The target was a DUF1330 domain-containing protein from Actinomycetota, or possibly one domain of it. Its binding site spanned a helical face and the neighboring strands and loops, and the binder was a nanobody.

Target sequence: MATLVVLSTPRVGEEEALQTYVQQVMPLLVGAGGTVVKRVGITDVVAGSPGPGFVFVMDFEKVTTIQDVFRSPAYAALIPVRDRGFERMEILITEDLPSTGG

Starting nanobody: QVQLAETGGGLVQPGGARTLSCAASESLFHLFFMGWYRQAPGKPRELVAEISMGDTKKYGDSLKGRFTISRDNAANTVNLQMNNLAPEDTALYYCNAKSLEGFVFVDYWGQGTQVTVSS

The two are predicted to dock like this:
């Protein structure tokens, strides 16, 4: 199991670009088999320096599935509108840690 | 359903100042883009100012420097300080909240407060 974690800060005044990116990237992620786990807004930062905004979490079968989406020409075409719509974007591809259980 | 209530409108002399306030009835206020728009008779509605959840701000092209937007997340309010008002600033001023719901922005609007700058 692999998990995509995105921390984002929207850019003020660029709501159209932000919406375009979200509406176009989501079919790529869902079409690759991703399932939305959580969408949350940041209320407080206890420690560290994340920007204000949102955390988005999505599960996939494996890491290479996520990598292939972000390496695709279809995703590359979205980078200009992503960078217009968001002042901060951290995209993390993660993998399950081993189970504890014995 | 977000409810927005504007206050602070009225008559003002040229060169005068006025603060508009908008109260939001919503516990997720800190996650919204908040803004002020205005509409003069016979003109399209235009952006006056917008403020993000991180307090970054954008102003309409001709308005920067005279108008200041701010927000108070503890009070769920957004304010517009207007200085050096001129007759061309006469308009109905609307509070706006933009919420990211699913994968689209949904706009919520107040009923507006009239600002009239007498010549």
């Amino acid at each position: 199991m692999a998990t995509l974690v995105v921390l984002s800060t929207p850019r003020v005044g660029e709501e159209e670009a932000l919406q375009t990116y979200v509406q176009q990237v989501m079919p790529l992620l869902v079409g690759a088999g991703g399932t939305v786990v959580k969408r949350v807004g940041i209320t407080d930062v206890v420690a560290g320096s994340p920007g204000p905004g949102f955390v988005f979490v999505m599960d996939f079968e494996k890491v290479t599935t996520i990598q292939d989406v972000f390496r695709s020409p279809a995703y590359a075409a979205l980078i200009p509108v992503r960078d217009r719509g968001f002042e901060r974007m951290e995209i993390l591809i993660t993998e399950d840690l081993p189970s504890t259980g014995g | 359903q977000v409810q927005l209530a504007e206050t602070g409108g009225g008559l003002v002399q040229p060169g005068g100042a006025r603060t508009l306030s908008c109260a939001a009835s919503e516990s997720l206020f800190h996650l919204f883009f908040m803004g002020w728009y205005r509409q003069a008779p016979g003109k399209p509605r235009e952006l006056v100012a917008e403020i993000s959840m991180g307090d970054t701000k954008k102003y309409g092209d001709s308005l920067k420097g005279r108008f200041t937007i701010s927000r108070d997340n503890a009070a769920n309010t957004v304010n517009l300080q207007m200085n050096n008002l001129a007759p061309e600033d006469t308009a109905l001023y609307y509070c706006n909240a933009k919420s990211l719901e699913g994968f689209v922005f949904v706009d919520y609007w107040g009923q507006g407060t009239q600002v009239t700058v007498s010549s």

Nothing here was made or tested at the bench: all structures and binding effects were computed. Residues are numbered sequentially along each chain, not by an antibody scheme.

At the start, the binder's CDR1 and CDR2 met the target from Pro10 to Glu15 and around Thr43 and Phe54, while CDR3 lay along the helix bearing Leu18, Gln19, Val22 and Met26. Each design was built from the best one so far, called the parent.

The first design, S52N/V104N, changed Ser52 in CDR2, which rested on target Val12, and Val104 in CDR3, which rested on target Gln19. In summary, it was a large predicted improvement, and it became the parent. Asn52 hydrogen-bonded to the backbone of target Pro10, and Asn104 to target Gln23. CDR1 also changed its footing: His30 and Leu31 lost their contacts, while Phe29 met target Thr43 and Phe32 met target Pro10 and Phe54. Either new amide, or this aromatic packing, could have supplied the gain.

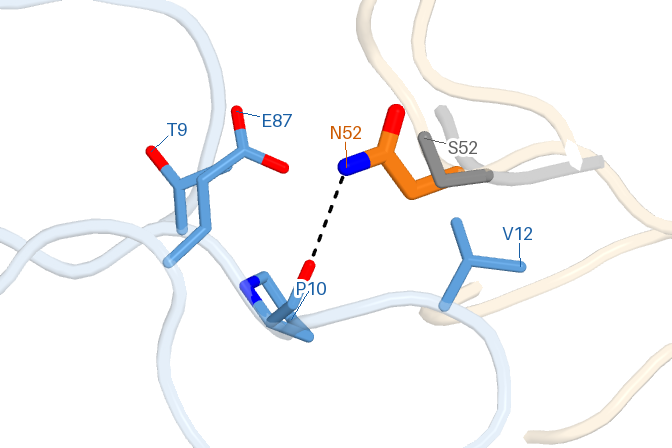
S52N near target Thr9, Pro10, Val12 and Glu87, with the old side chain gray, the new one orange and target residues blue. Here and below, any dashes link polar atoms that lie close in one sampled model; a bond that most other predictions lack is treated as absent in the text.

L31F/N104Y replaced CDR1's Leu31, which only grazed target Phe54, and Asn104, the partner of target Gln23. Relative to the parent, it was predicted to strengthen the association, and both swaps were carried forward. Phe31 remained peripheral, while Tyr104 traded the hydrogen bond for packing against target Gln19. Binder Met53 lost contact with target Pro10 and Pro52. A broad ring covering the glutamine may have been worth more than an exposed hydrogen bond.

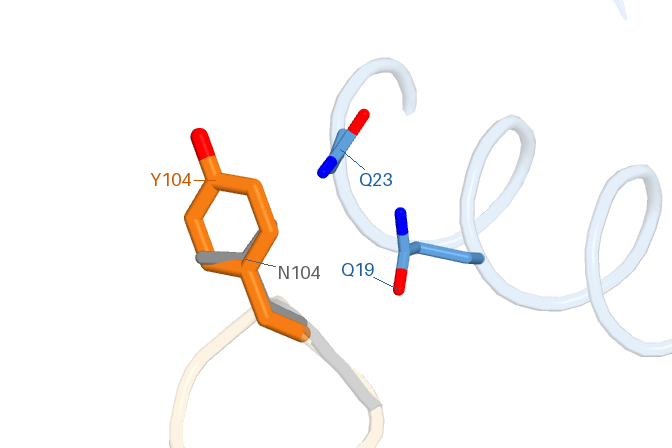
N104Y beside target Gln19 and Gln23.

F31S/F103L altered the peripheral Phe31 and CDR3's Phe103, which lay against target Gln23 and Met26 and made a backbone hydrogen bond to Gln23. Against the parent, it likely lost on binding, by prediction. Leu103 kept those interactions and added target Val22, and Ser31 still brushed target Phe54. Binder Phe29, however, left target Ile42 and Thr43, where His30 now met Thr43. Phe31 may therefore have been supporting the shape of CDR1.

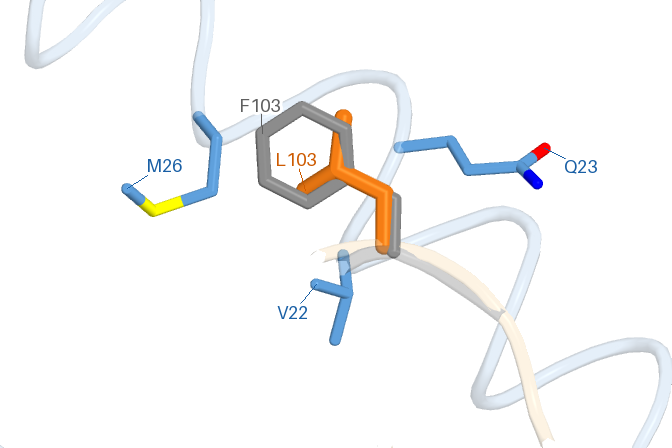
F103L among target Val22, Gln23 and Met26.

F29T/F32L removed two CDR1 rings: Phe29, on target Ile42 and Thr43, and Phe32, on target Pro10, Leu18 and Phe54. It yielded a binder expected to grip much less firmly than the parent. Thr29 sat against target Gly41 and Thr43, and Leu32 kept its predecessor's partners. Leucine may have filled that hydrophobic patch less completely than a ring, though the two swaps could not be separated.

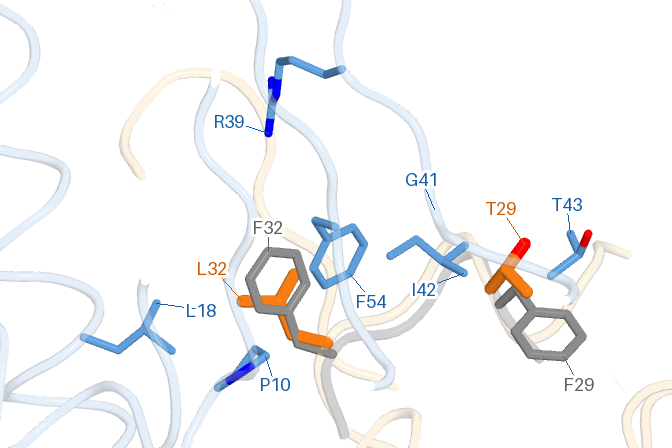
F32L and F29T with target Pro10, Leu18, Ile42, Thr43 and Phe54.

F29L/N52H/F103I touched all three loops, changing Phe29 on target Ile42 and Thr43, Asn52 at the target's Pro10 backbone, and Phe103 on target Gln23 and Met26. For this variant, the interface was predicted to bind far worse. The model could not place the binder reliably, so no contacts explained the loss. One possibility was that histidine's larger ring could not reproduce the asparagine's hydrogen bond.

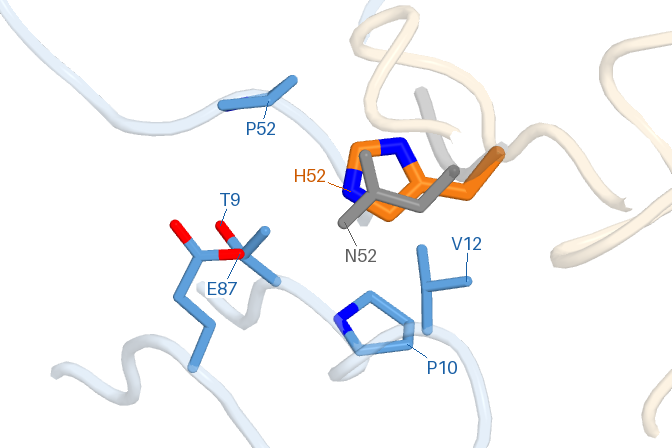
N52H near target Thr9, Pro10 and Val12.

Y104L/F105R changed adjacent CDR3 residues. Tyr104 covered target Gln19, while Phe105 lay against target Glu15, Leu18 and Gln19, with a backbone hydrogen bond to the last. The computed verdict was a large setback. Leu104 only skimmed the helix, and Arg105 kept the other interactions but lost target Leu18. A positive charge near target Glu15 apparently could not make up for the lost packing at these two positions.

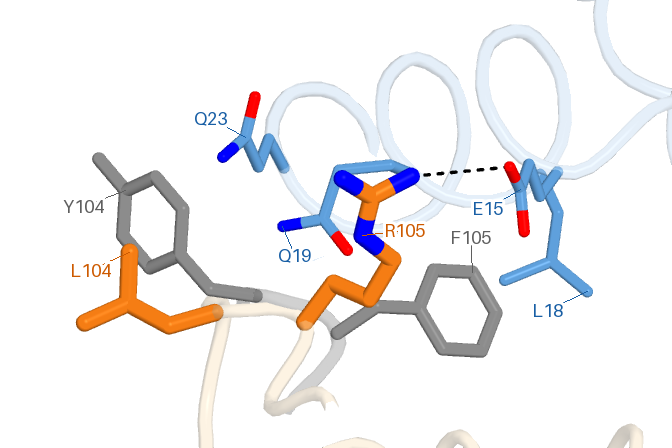
F105R and Y104L along target Glu15, Leu18, Gln19 and Gln23.

F29L/E50D swapped Phe29, on target Ile42 and Thr43, and CDR2's Glu50, which hydrogen-bonded to the backbone of target Gly13 despite lying near the like-charged target Glu15. Relative to the parent, it greatly weakened the modelled association. Leu29 retained only Thr43, and binder Phe103 lost its backbone bond. Asp50 settled against target Val12, probably too short to reach Gly13 yet still bearing the unfavorable charge.

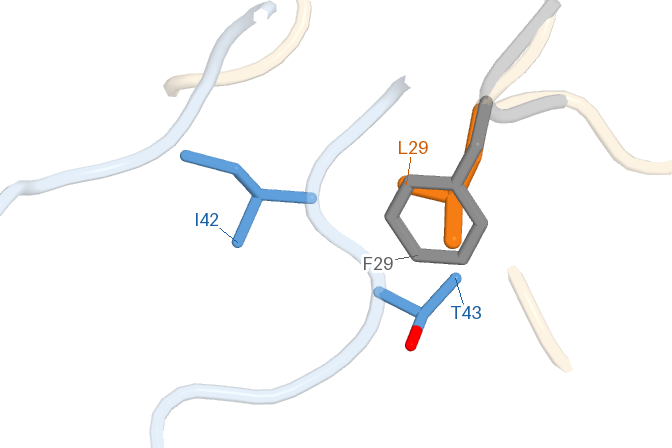
F29L beside target Ile42 and Thr43.

G54Q/L100Y enlarged CDR2's Gly54, which grazed target Pro52, and CDR3's Leu100, which touched target Val22 and made a backbone hydrogen bond to target Arg39. Against the parent, it was predicted to lose heavily. Gln54 gained contact with target Thr9 and a bond to the backbone of target Gly51. Tyr100 stayed on Val22, but the Arg39 bond passed to binder Gly102, and binder residues 103 and 105 lost their backbone bonds. The bulkier ring may have displaced CDR3 from the helix.

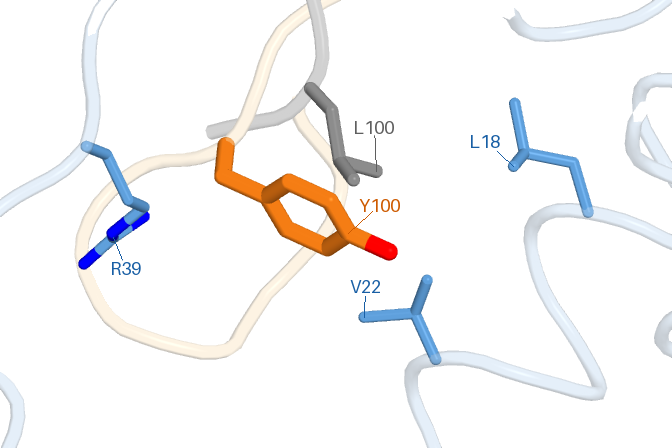
L100Y with target Leu18, Val22 and Arg39.

F103I/F105W changed Phe103, on target Gln23 and Met26, and Phe105, on target Glu15, Leu18 and Gln19. It yielded a binder predicted to hold less firmly than the parent. Ile103 kept only Met26, and Trp105 kept its packing partners, but both positions lost their backbone hydrogen bonds. Binder Thr56 also lost its bond to target Glu87. Branching close to the backbone at 103, or extra bulk at 105, may have unseated the loop.

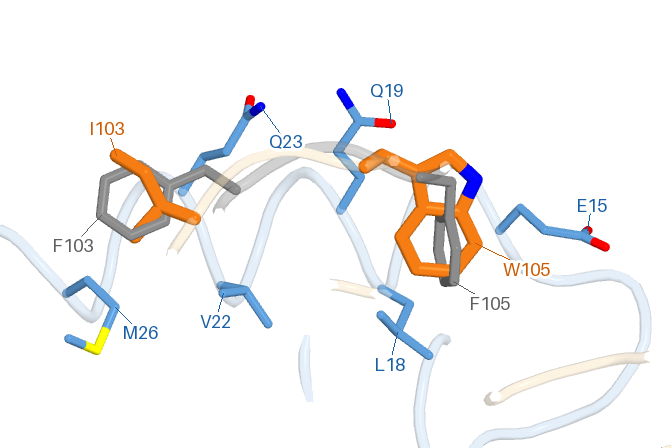
F105W and F103I along the target helix from Glu15 to Met26.

T56V/L100Q/G102S altered CDR2's Thr56, which touched target Val12 and bonded to target Glu87; Leu100, at target Val22 and Arg39; and Gly102, which brushed target Val22. For this variant, computed binding was much worse. Val56, lacking a hydroxyl, kept only Val12. Gln100 remained on Val22 without the Arg39 bond, Ser102 found no lasting partner, and the backbone bonds of binder residues 103 and 105 disappeared. Weakened anchoring in both loops was the likely cause.

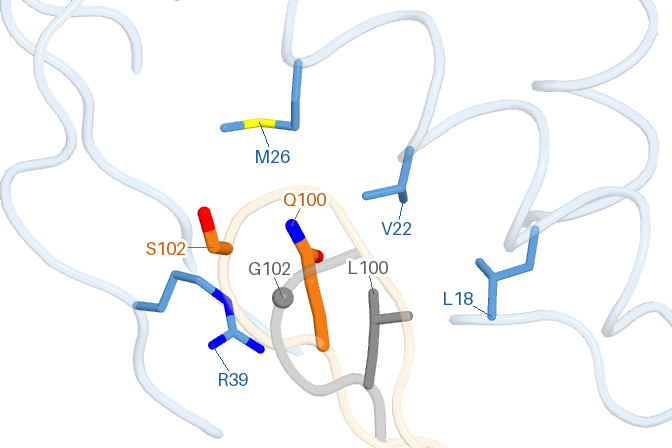
L100Q and G102S near target Leu18, Val22, Met26 and Arg39.

F29H/E50L replaced Phe29, on target Ile42 and Thr43, and Glu50, bonded to the target's Gly13 backbone. In sum, the prediction was a major setback. His29 stayed on Thr43 and bonded to the Ile42 backbone. Leu50 rested on target Val12, shedding both the like charge and the Gly13 bond, and binder Phe103 again lost its backbone bond. Together with E50D, this suggested that glutamate's hydrogen bond outweighed its repulsion, although position 29 had changed both times.

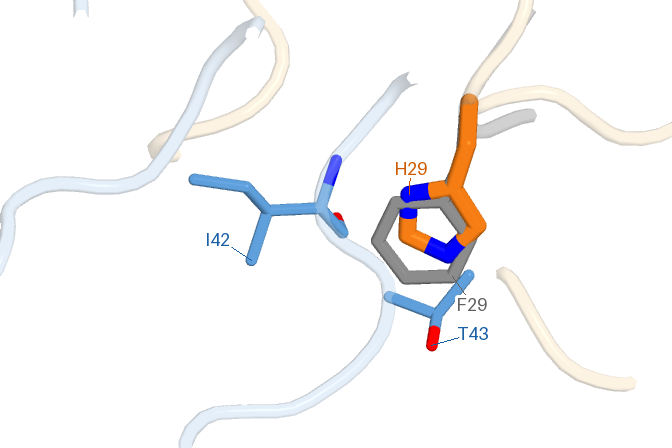
F29H beside target Ile42 and Thr43.

F33Y/K58Y changed CDR1's Phe33, nestled among target Pro10, Arg11, Val12, Glu15 and Leu18, and CDR2's Lys58, on target Val12. Relative to the parent, it sharply weakened the predicted association. No trustworthy bound arrangement emerged. Phe33's close surroundings may have left no room for a hydroxyl, or the loss of lysine's charge near an acidic target loop may have mattered.

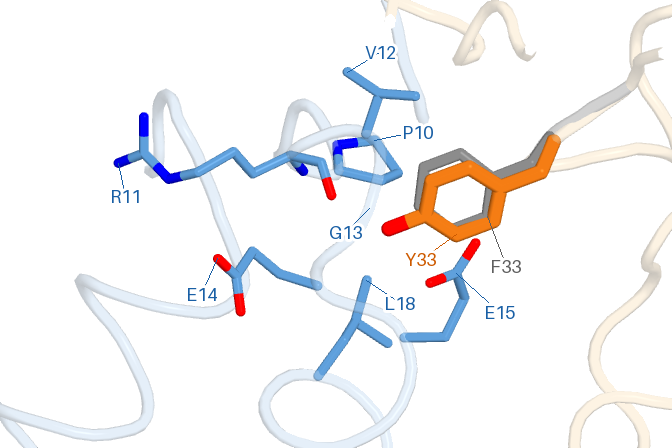
F33Y laid onto the parent's pose, with target Pro10 through Glu15 and Leu18.

F29S/Y104K/F105L replaced Phe29 on target Ile42 and Thr43, Tyr104 on target Gln19, and Phe105 on target Glu15, Leu18 and Gln19. Against the parent, it was a predicted tie, and the parent stayed. Ser29 and Lys104 made only glancing contacts. Leu105 preserved the packing with Glu15 and Leu18 and the backbone bond to Gln19, while binder Phe103 gained target Val22. Evidently a ring was not essential at 29, which shifted suspicion toward the accompanying swaps in earlier losses.

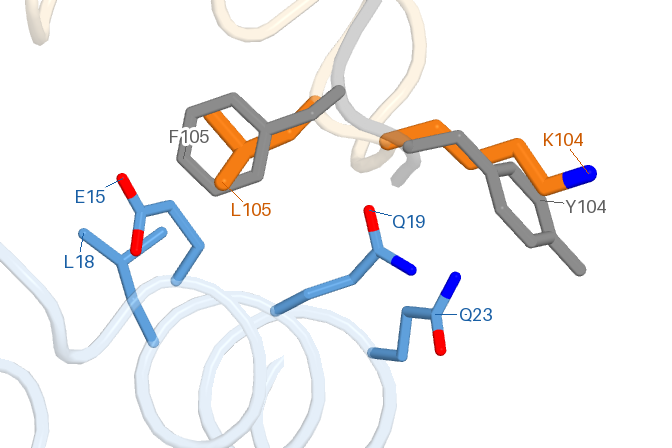
F105L and Y104K along target Glu15, Leu18, Gln19 and Gln23.

I51M/T56S/K57P lay wholly in CDR2, where Ile51 and Lys57 skimmed target Val12, and Thr56 rested on it while bonding to target Glu87. It gave a binder expected to grip less firmly than the parent. Met51 remained marginal and Pro57 made no persistent contact. Ser56 kept Glu87 but lost Val12, and binder Glu50 lost its bond to target Gly13. The missing methyl group, or a backbone constrained by proline, could have loosened the loop.

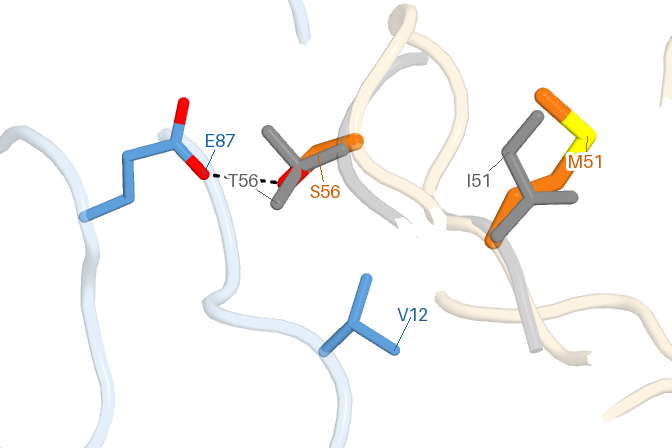
T56S and I51M near target Val12 and Glu87.

F29S/F103L/F105L exchanged the phenylalanines facing target Ile42 and Thr43, Gln23 and Met26, and Glu15, Leu18 and Gln19, respectively. For this variant, the interface was predicted to bind better, and it became the parent. Ser29 touched the target only lightly, while both leucines kept their backbone bonds and most of the packing. With no new contacts to explain the gain, a closer fit to the helix was only an inference. The design differed from the earlier tie in having Leu103 and retaining Tyr104, and its result made F31S the likelier cause of the F31S/F103L loss.

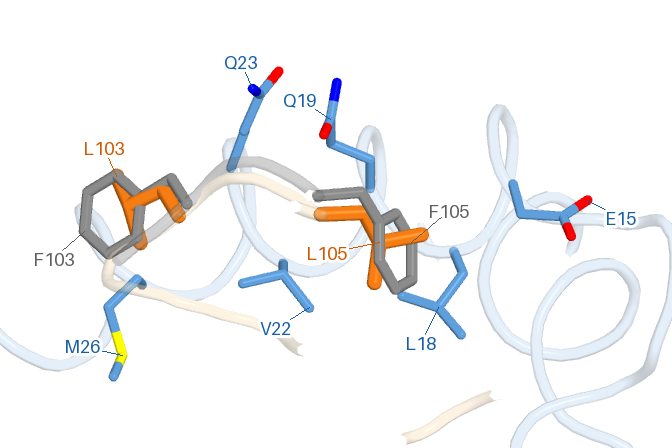
F103L and F105L along the target helix from Glu15 to Met26.

L100I/Y104F made conservative swaps at Leu100, which touched target Val22 and bonded to target Arg39, and at Tyr104, on target Gln19. In summary, it was a predicted setback. Ile100 kept the backbone bond but moved to target Leu18, Phe104 moved to target Gln23, and binder Leu105 lost Leu18. Even a shifted branch or a missing hydroxyl seemed able to rearrange CDR3's packing.

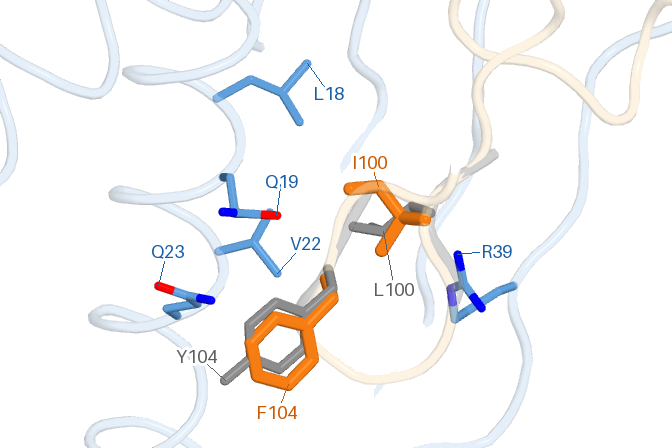
L100I and Y104F with target Leu18, Gln19, Val22, Gln23 and Arg39.

The best design overall was thus the F29S/F103L/F105L variant, which differed from the start by F29S/L31F/S52N/F103L/V104Y/F105L. It was predicted to bind far better than the starting nanobody, through a confidently modelled interface.

Final nanobody: QVQLAETGGGLVQPGGARTLSCAASESLSHFFFMGWYRQAPGKPRELVAEINMGDTKKYGDSLKGRFTISRDNAANTVNLQMNNLAPEDTALYYCNAKSLEGLYLVDYWGQGTQVTVSS

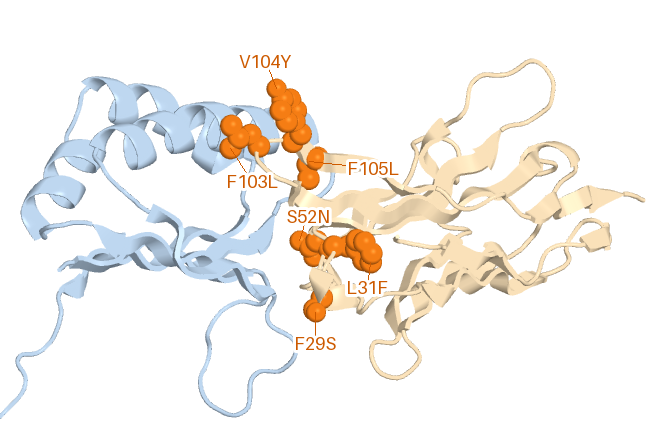
The final complex, with the target pale blue, the binder pale orange and side chains differing from the start as orange spheres.

Because every design combined swaps, the preferences at single positions remained inferences. In CDR1, the predictions favored Phe32 and Phe33 over the target's Pro10 and Leu18, with Phe31 possibly supporting the loop and a small serine sufficient at 29. In CDR2, they favored polar side chains that reached their partners: Glu50 to the target's Gly13 backbone, Asn52 to its Pro10 backbone and Thr56 to its Glu87, with Met53 and Lys58 adding packing. In CDR3, they favored leucines at 100, 103 and 105 against the target's Val22, Met26 and Leu18, and Tyr104 over its Gln19, with backbone hydrogen bonds to target Arg39, Gln23 and Gln19 intact. They disfavored designs that shortened or removed the acid at 50, altered Leu100, put isoleucine at 103, or placed arginine or tryptophan at 105, as well as the one that brought tyrosine to 33 and 58.